Editing a helical minibinder against a CHAD domain-containing protein

The starting design is a 63-residue minibinder that lays two helices against its target, a CHAD domain-containing protein from Terriglobia. Every structure and outcome here is a computed prediction, with no experimental check.

Target sequence: MHHIEWDEHAGAAANARRELPALVTEYFTHVRGLLAKDPPASKLHRVRLATKRLRYTLELFRPCYGPGLEKRMAELRQVQQLLGEVNDGVAGERLLMKAMKPSPQRARVRKFLEERAGQTARKFRKHWTEVFDAPGRERWWTGYLRREARKPGRAKA

Starting binder sequence: MSDREALKKELKRVFSEVLKEVQRKKDEEYEDKKDDPDFEEKTARLFRLLEKITEELMDEFLS

Structure prediction before any mutation:
């Protein structure tokens, strides 16, 4: 994941216009690459971290944008919510399995929890493919970020 | 003891142990994390999740 290359000699809007579309493109490309391998629920943490990192970066540039950014941030928060559910399920499985002694019963419970985690991960993947990364959505992000960046707030005297 | 009864007994024990461990860890960390709003929310989410998973396990194996 690329770090923003801030140009201290350019205004915030110019930096946002240049850097944020590239960061979003890299996010979509990165997540597509991770998901193409059909990873188990326990390996979706990289998608979760990438999603959080993009959200925090966009928040730094909120003063450069209007309500259109809030619409896009809400979509990203929904992705973040689904990934949180996956992560919580993995954590819960670990706690329960740690407390159970080795036994045939433990093996049955583990299988059930692994299937449950798979269902949660598939729910995330379905949302990603059908909603967040639907045709045209990446351009909906990058076009907005490029076109609508403006000087933050009011000019100071 | 039947397989069903053995699993039911084990799940009740495990849920009790995990809840105690989560509560103990919360109490142990409280002074360091009491001003972090995510600490309480994360802990509450974990309690709710464990209850939900336990209910699902009971339904799957004991209904």
């Amino acid at each position: 994941m690329h770090h923003i290359e801030w140009d201290e000699h350019a205004g915030a809007a110019a930096n946002a216009r240049r850097e944020l579309p590239a960061l979003v493109t890299e996010y979509f490309t990165h997540v597509r690459g991770l998901l193409a391998k059909d990873p188990p629920a326990s390996k979706l943490h990289r998608v979760r971290l990438a999603t959080k990192r993009l959200r925090y970066t966009l928040e730094l540039f909120r003063p450069c944008y209007g309500p259109g950014l809030e619409k896009r941030m809400a979509e990203l928060r929904q992705v973040q919510q689904l990934l949180g559910e996956v992560n919580d399920g993995v954590a819960g499985e670990r706690l329960l399995m740690k407390a159970m002694k080795p036994s045939p019963q433990r093996a049955r419970v583990r299988k059930f929890l692994e299937e449950r985690a798979g269902q949660t991960a598939r729910k995330f993947r379905k949302h990603w493919t059908e909603v967040f990364d639907a045709p045209g959505r990446e351009r909906w992000w990058t076009g907005y970020l490029r076109r609508e960046a403006r000087k933050p707030g009011r000019a100071k005297a | 003891m039947s397989d069903r009864e053995a699993l039911k007994k084990e799940l009740k024990r495990v849920f009790s142990e995990v809840l105690k461990e989560v509560q103990r860890k919360k109490d142990e960390e409280y002074e360091d994390k009491k001003d972090d709003p995510d600490f309480e929310e994360k802990t509450a989410r974990l309690f709710r999740l464990l209850e939900k998973i336990t209910e699902e396990l009971m339904d799957e194996f004991l209904s």

On the binder's first helix, V14 and V18 rest on the nonpolar patch formed by the target's L95, L96, A99 and M100. On its second, R45 forms a salt bridge with target D88, E56 forms one with target R116, and L57, E60 and F61 gather around target F112. Each mutant is compared with the parent, the best design up to that point, and edited positions always belong to the binder.

If a mutant with R to K at position 13 and F to W at position 61 were made, would it lose grip on the target? Yes, its grip is predicted to loosen. In the parent, R13 hydrogen-bonds to the backbone of target A99, and F61 lies against target R108 and F112. The mutant has no reliable placement on the target. Lysine's shorter reach or tryptophan's bulk could be responsible.

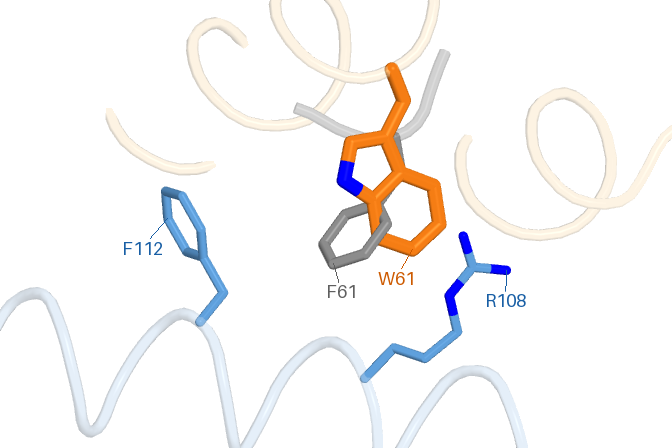
F to W at position 61 beside target R108 and F112, with the old side chain gray, the new one orange and target residues blue. In every panel, a dashed line is a polar contact in that particular model; the text follows the consensus of the predictions, so the two can differ.

How would binding shift if the binder took on R to L at position 45? It is predicted to weaken. Leucine cannot replace the salt bridge between this second-helix arginine and target D88, and the complex becomes uncertain. That charge pair probably helps anchor the helix.

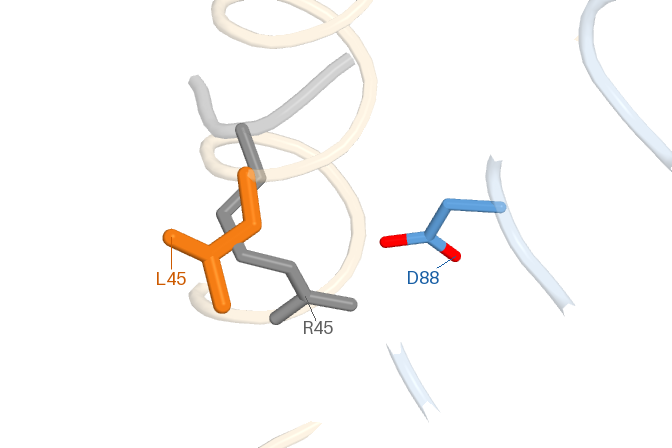
R to L at position 45, with target D88.

Weaker or stronger: the binder with L to D at position 49? Much stronger, by prediction. The leucine rests against target D88, whereas the aspartate forms a salt bridge with target R116. Elsewhere, binder L11 meets target M100, binder D38 engages target R55 and Y56, and binder K52 no longer crowds the like-charged R116. A small polar residue seems to suit these charged surroundings better than a greasy one. This mutant becomes the parent.

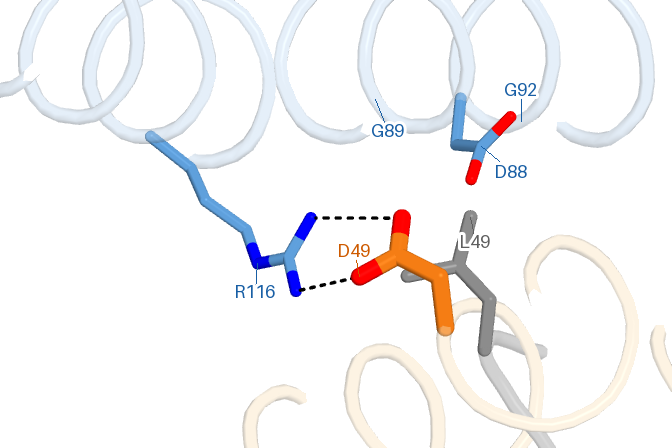
L to D at position 49, among target D88, G89, G92 and R116.

Would L to R at position 57 help or hurt the interaction? It is expected to hurt badly. L57, on the second helix, sits against target V109 and F112, and with arginine there no dependable arrangement emerges. This nonpolar surface is probably a poor home for a long, charged side chain.

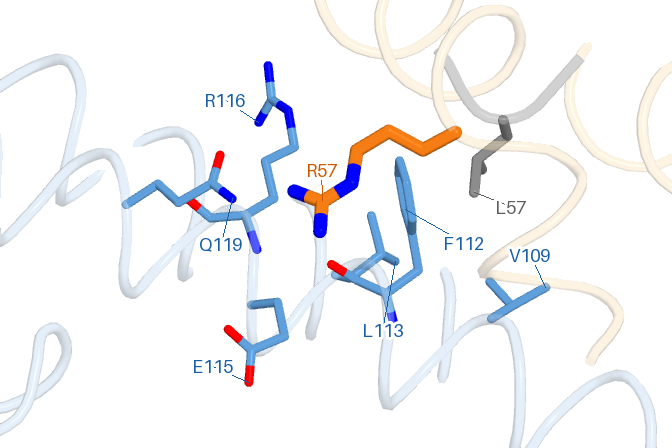
L to R at position 57, overlaid on the parent's pose near target V109, F112, L113 and R116.

Would you keep the mutant with E to Q at position 60 or drop it? Drop it; predicted binding suffers greatly. E60 leans on target F112, and the glutamine mutant cannot be placed with confidence. The side chains are nearly the same shape and E60 has no salt bridge to the target, so the contacts leave this loss unexplained.

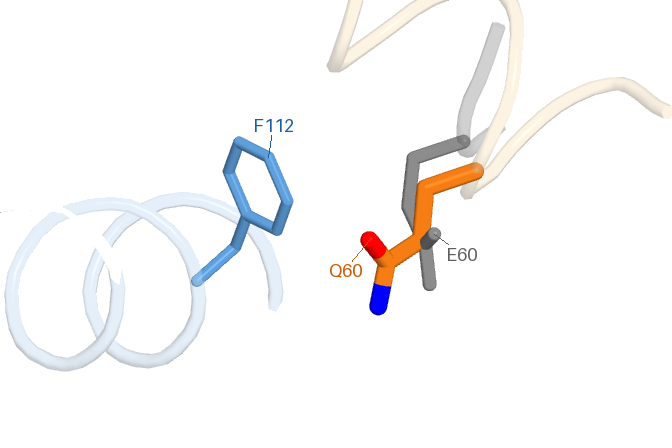
E to Q at position 60, with target F112.

With V to L at position 18, would the binder lose grip on the target? Yes, its modelled grip loosens sharply. V18 fits the first helix against target L95 and L96, while the leucine mutant finds no convincing position. Both residues are hydrophobic, which suggests that the trouble is leucine's extra length or different branching.

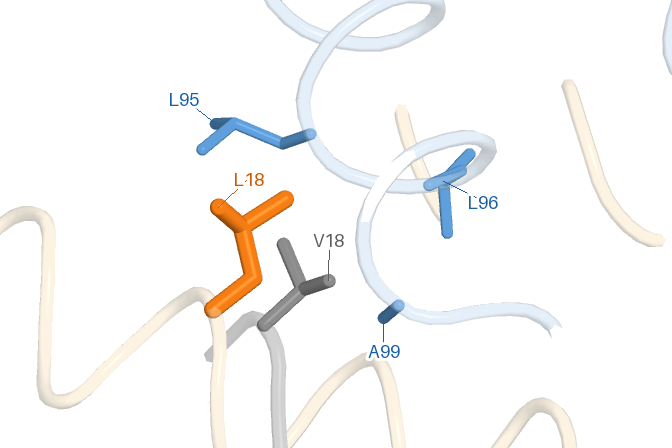
V to L at position 18, overlaid on the parent's pose by target L95, L96 and A99.

How would binding shift with I to D at position 53? It is expected to weaken a great deal. I53, on the second helix, contacts target L96 and R116, and the mutant's placement is unresolved. Aspartate might in principle pair with that arginine, but it likely costs too much to trade hydrophobic packing for a charge beside L96.

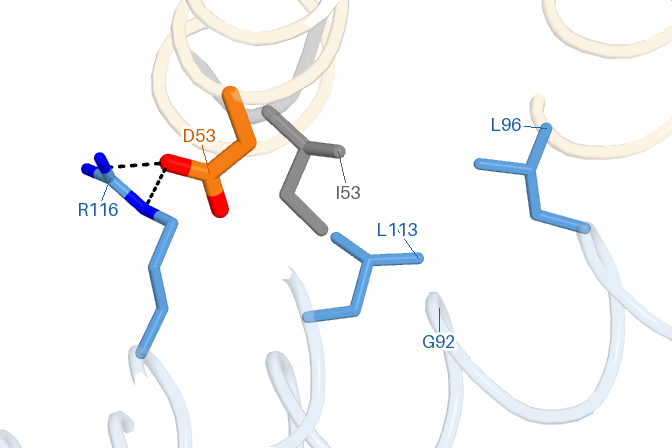
I to D at position 53, among target G92, L96, L113 and R116.

Is the binder weaker or stronger with F to I at position 15? Stronger, the prediction says. F15, on the first helix, has no consistent contact with the target. The isoleucine only grazes target L96, and binder L57 loses touch with target V109. These changes hardly account for the gain, though a smaller residue may let the binder's helices settle differently. The edit is carried forward.

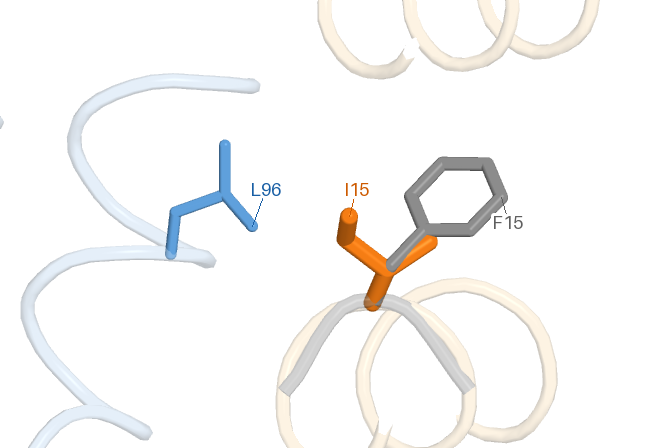
F to I at position 15, with target L96.

Would V to A at position 14 help or hurt? It is predicted to help. The valine touches target L96, A99 and M100, while the alanine keeps only A99. Meanwhile, binder I53 gains contact with target L113. Trimming this side chain may allow the binder to seat more comfortably, even though position 14 itself touches less. This mutant is the new parent.

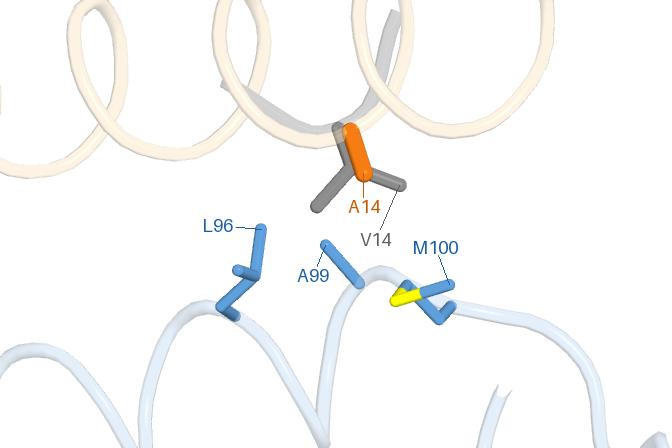
V to A at position 14, beside target L96, A99 and M100.

Would you keep or drop E to H at position 60? Either way; computed binding hardly shifts, so the parent stays. Histidine rests on target F112 as glutamate does, and binder A14 picks up target M100. A negative charge therefore seems unnecessary here, and its removal alone cannot explain the glutamine result.

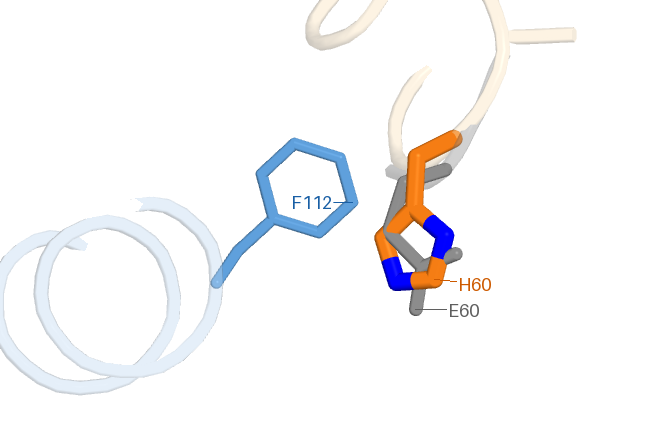
E to H at position 60, with target F112.

Would a mutant with I to P at position 15 and E to M at position 60 lose grip? Yes, the predicted loss is large. The parent's I15 brushes target L96 and its E60 lies on target F112, but the mutant has no trustworthy pose. Proline lacks the backbone hydrogen that a helix needs and may disrupt the first helix. Methionine could also contribute, since position 60 has already proved sensitive.

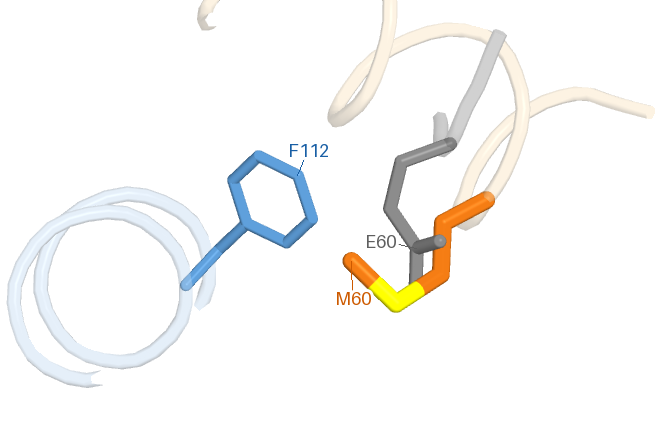
E to M at position 60, overlaid on the parent's pose beside target F112.

How would binding respond to F to M at position 61? It is predicted to weaken greatly. In this parent, F61 covers target R108, V109 and F112 near the end of the second helix. Methionine keeps R108 and F112 but misses V109, and binder I53 loses target L113. A flat, rigid ring appears to fill this site better than a flexible chain, even a nonpolar one.

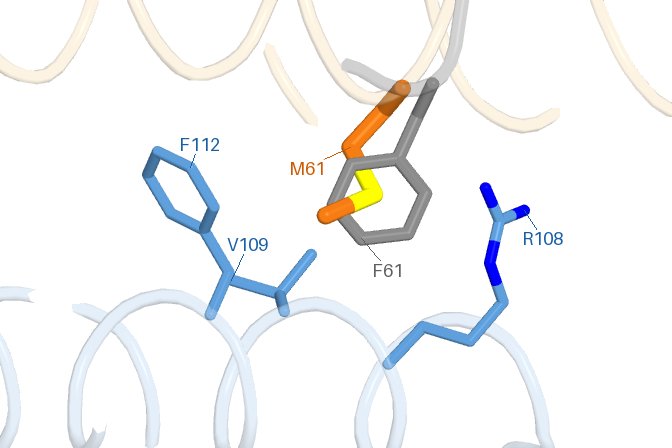
F to M at position 61, against target R108, V109 and F112.

Weaker or stronger: the binder with K to D at position 42 and K to V at position 52? Stronger, as modelled. Binder K42 has no lasting target contact, but D42 forms salt bridges with the target's R48 and K52. Binder position 52 only skims target R116, before and after. Binder D36 gains a hydrogen bond to target Y56, and binder D38 settles against target K52 and Y56, although binder I53 loses target L113. Matching an acid to this basic patch is a plausible reason for the gain, but neither edit is tested alone. Both are carried forward.

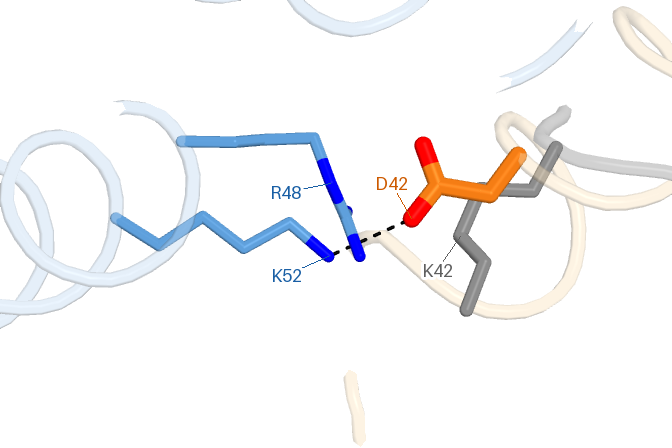
K to D at position 42, with target R48 and K52.

Would E to Q at position 17 help or hurt the interaction? Neither, really, according to the prediction. On the first helix, glutamate just reaches target A99, and glutamine lies against it more fully. That extra contact seems to count for little, and the parent is retained.

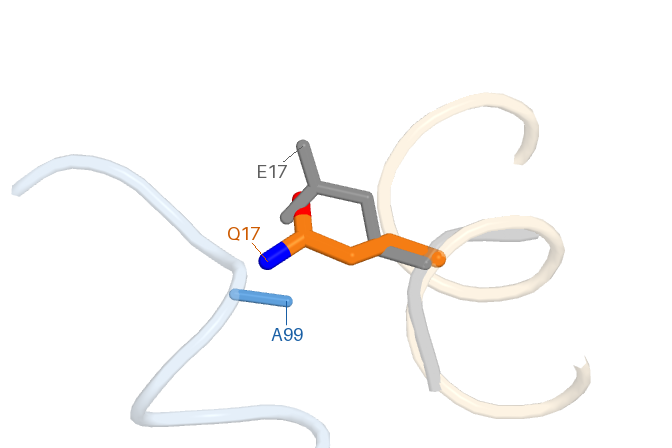
E to Q at position 17, with target A99.

Would you keep or drop a mutant with R to L at position 13 and F to W at position 61? Drop it; computed binding suffers. Leucine gives up R13's hydrogen bond to the backbone of target A99 and makes no stable contact instead. Tryptophan keeps target R108 and V109 but loses F112. Binder L46 gains a backbone hydrogen bond to target D88, while binder R45 stops packing against D88 and binder D49 loses its salt bridge to target R116. Both tryptophan mutants also alter position 13, so the blame cannot be divided.

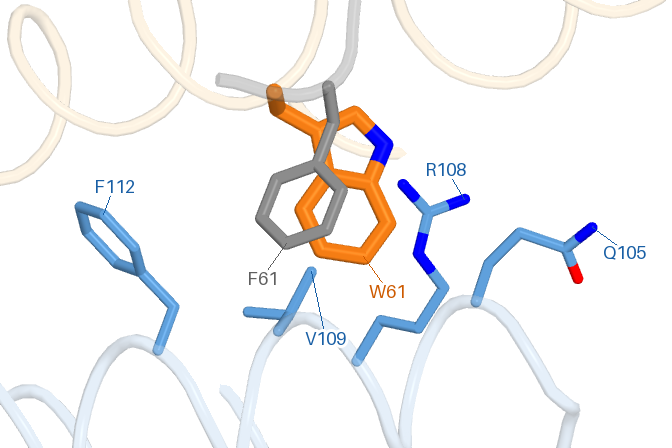
F to W at position 61, among target Q105, R108, V109 and F112.

If the binder had A to T at position 14 and F to K at position 61, would it lose grip? Yes, its grip is expected to loosen severely. In the parent, A14 touches target A99 and F61 spans target R108, V109 and F112; where the mutant sits is unclear. Threonine restores a branched side chain at position 14, and lysine replaces the ring with a positive charge near R108. Either could do harm.

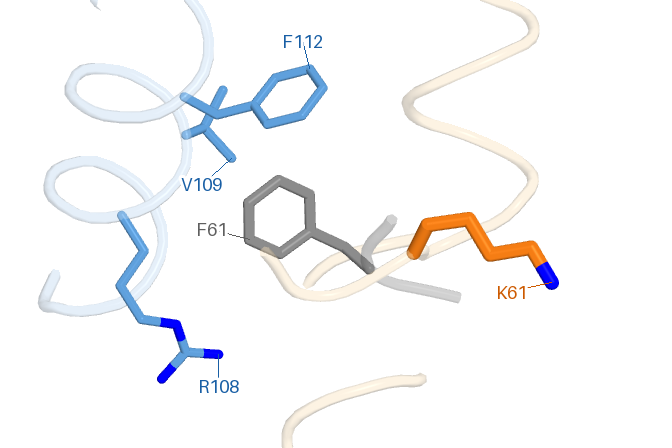
F to K at position 61, overlaid on the parent's pose by target R108, V109 and F112.

How would binding shift with E to K at position 41? It is predicted to stay about level. E41, on the second helix, makes glancing contact with target Q81, and lysine makes no persistent contact. Binder D38 also stops packing against target K52 and Y56. Tolerance of a charge reversal suggests that position 41 is peripheral. The parent stands.

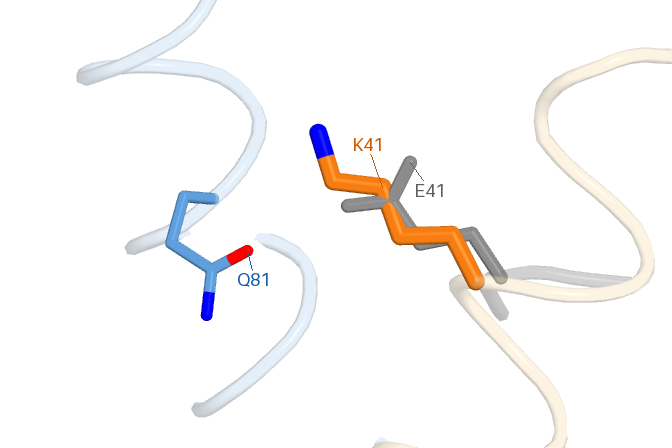
E to K at position 41, with target Q81.

Weaker or stronger: the binder with D to N at position 49? Neither, by prediction, and the parent is kept. Aspartate pairs with target R116 but also presses against the like-charged target D88. Asparagine gives up the salt bridge, remains against D88, and hydrogen-bonds to target E85 and D88. Binder L46 gains a backbone hydrogen bond to D88, while binder R45 loses its packing on D88 and binder L57 leaves target V109. The exchanges seem to balance, so the earlier gain over leucine may owe more to size and polarity than to charge.

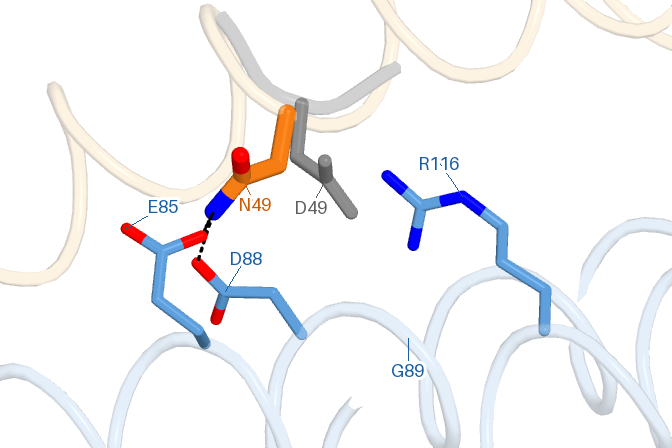
D to N at position 49, among target E85, D88, G89 and R116.

The best design overall carries V to A at position 14, F to I at position 15, K to D at position 42, L to D at position 49 and K to V at position 52. It is predicted to bind far better than the start, with a confidently modelled interface.

Final binder sequence: MSDREALKKELKRAISEVLKEVQRKKDEEYEDKKDDPDFEEDTARLFRDLEVITEELMDEFLS

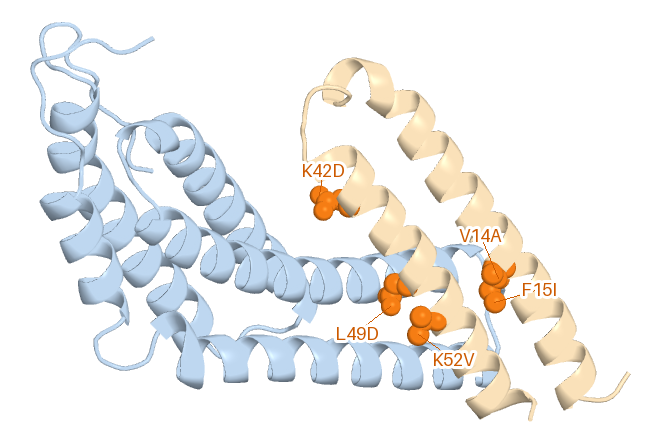
The whole final complex, with the target pale blue, the binder pale orange and side chains that differ from the start as orange spheres.

For this target, the predictions favor closely fitted hydrophobic side chains on its nonpolar surface. On the binder, that means alanine at 14 against target A99, valine at 18 against L95 and L96, isoleucine at 53 beside R116, leucine at 57 against V109 and F112, and phenylalanine at 61 across R108, V109 and F112. Isoleucine is preferred to phenylalanine at 15, and either glutamate or histidine serves at 60.

On the target's charged surface, they favor arginine at binder position 45 for D88 and a small polar residue, aspartate or asparagine, at 49. The best model also sets binder D38 and D42 against the target's basic R48, K52 and R55, pairs binder E56 with target R116, and keeps binder R13's hydrogen bond to target A99, though none of these is tested alone. Binder positions 17 and 41 appear more forgiving. The predictions argue against leucine at 18, 45 or 49, aspartate at 53, arginine at 57, glutamine at 60 and methionine at 61. With less certainty, because they come only in paired edits, they also discourage proline at 15 and tryptophan or lysine at 61.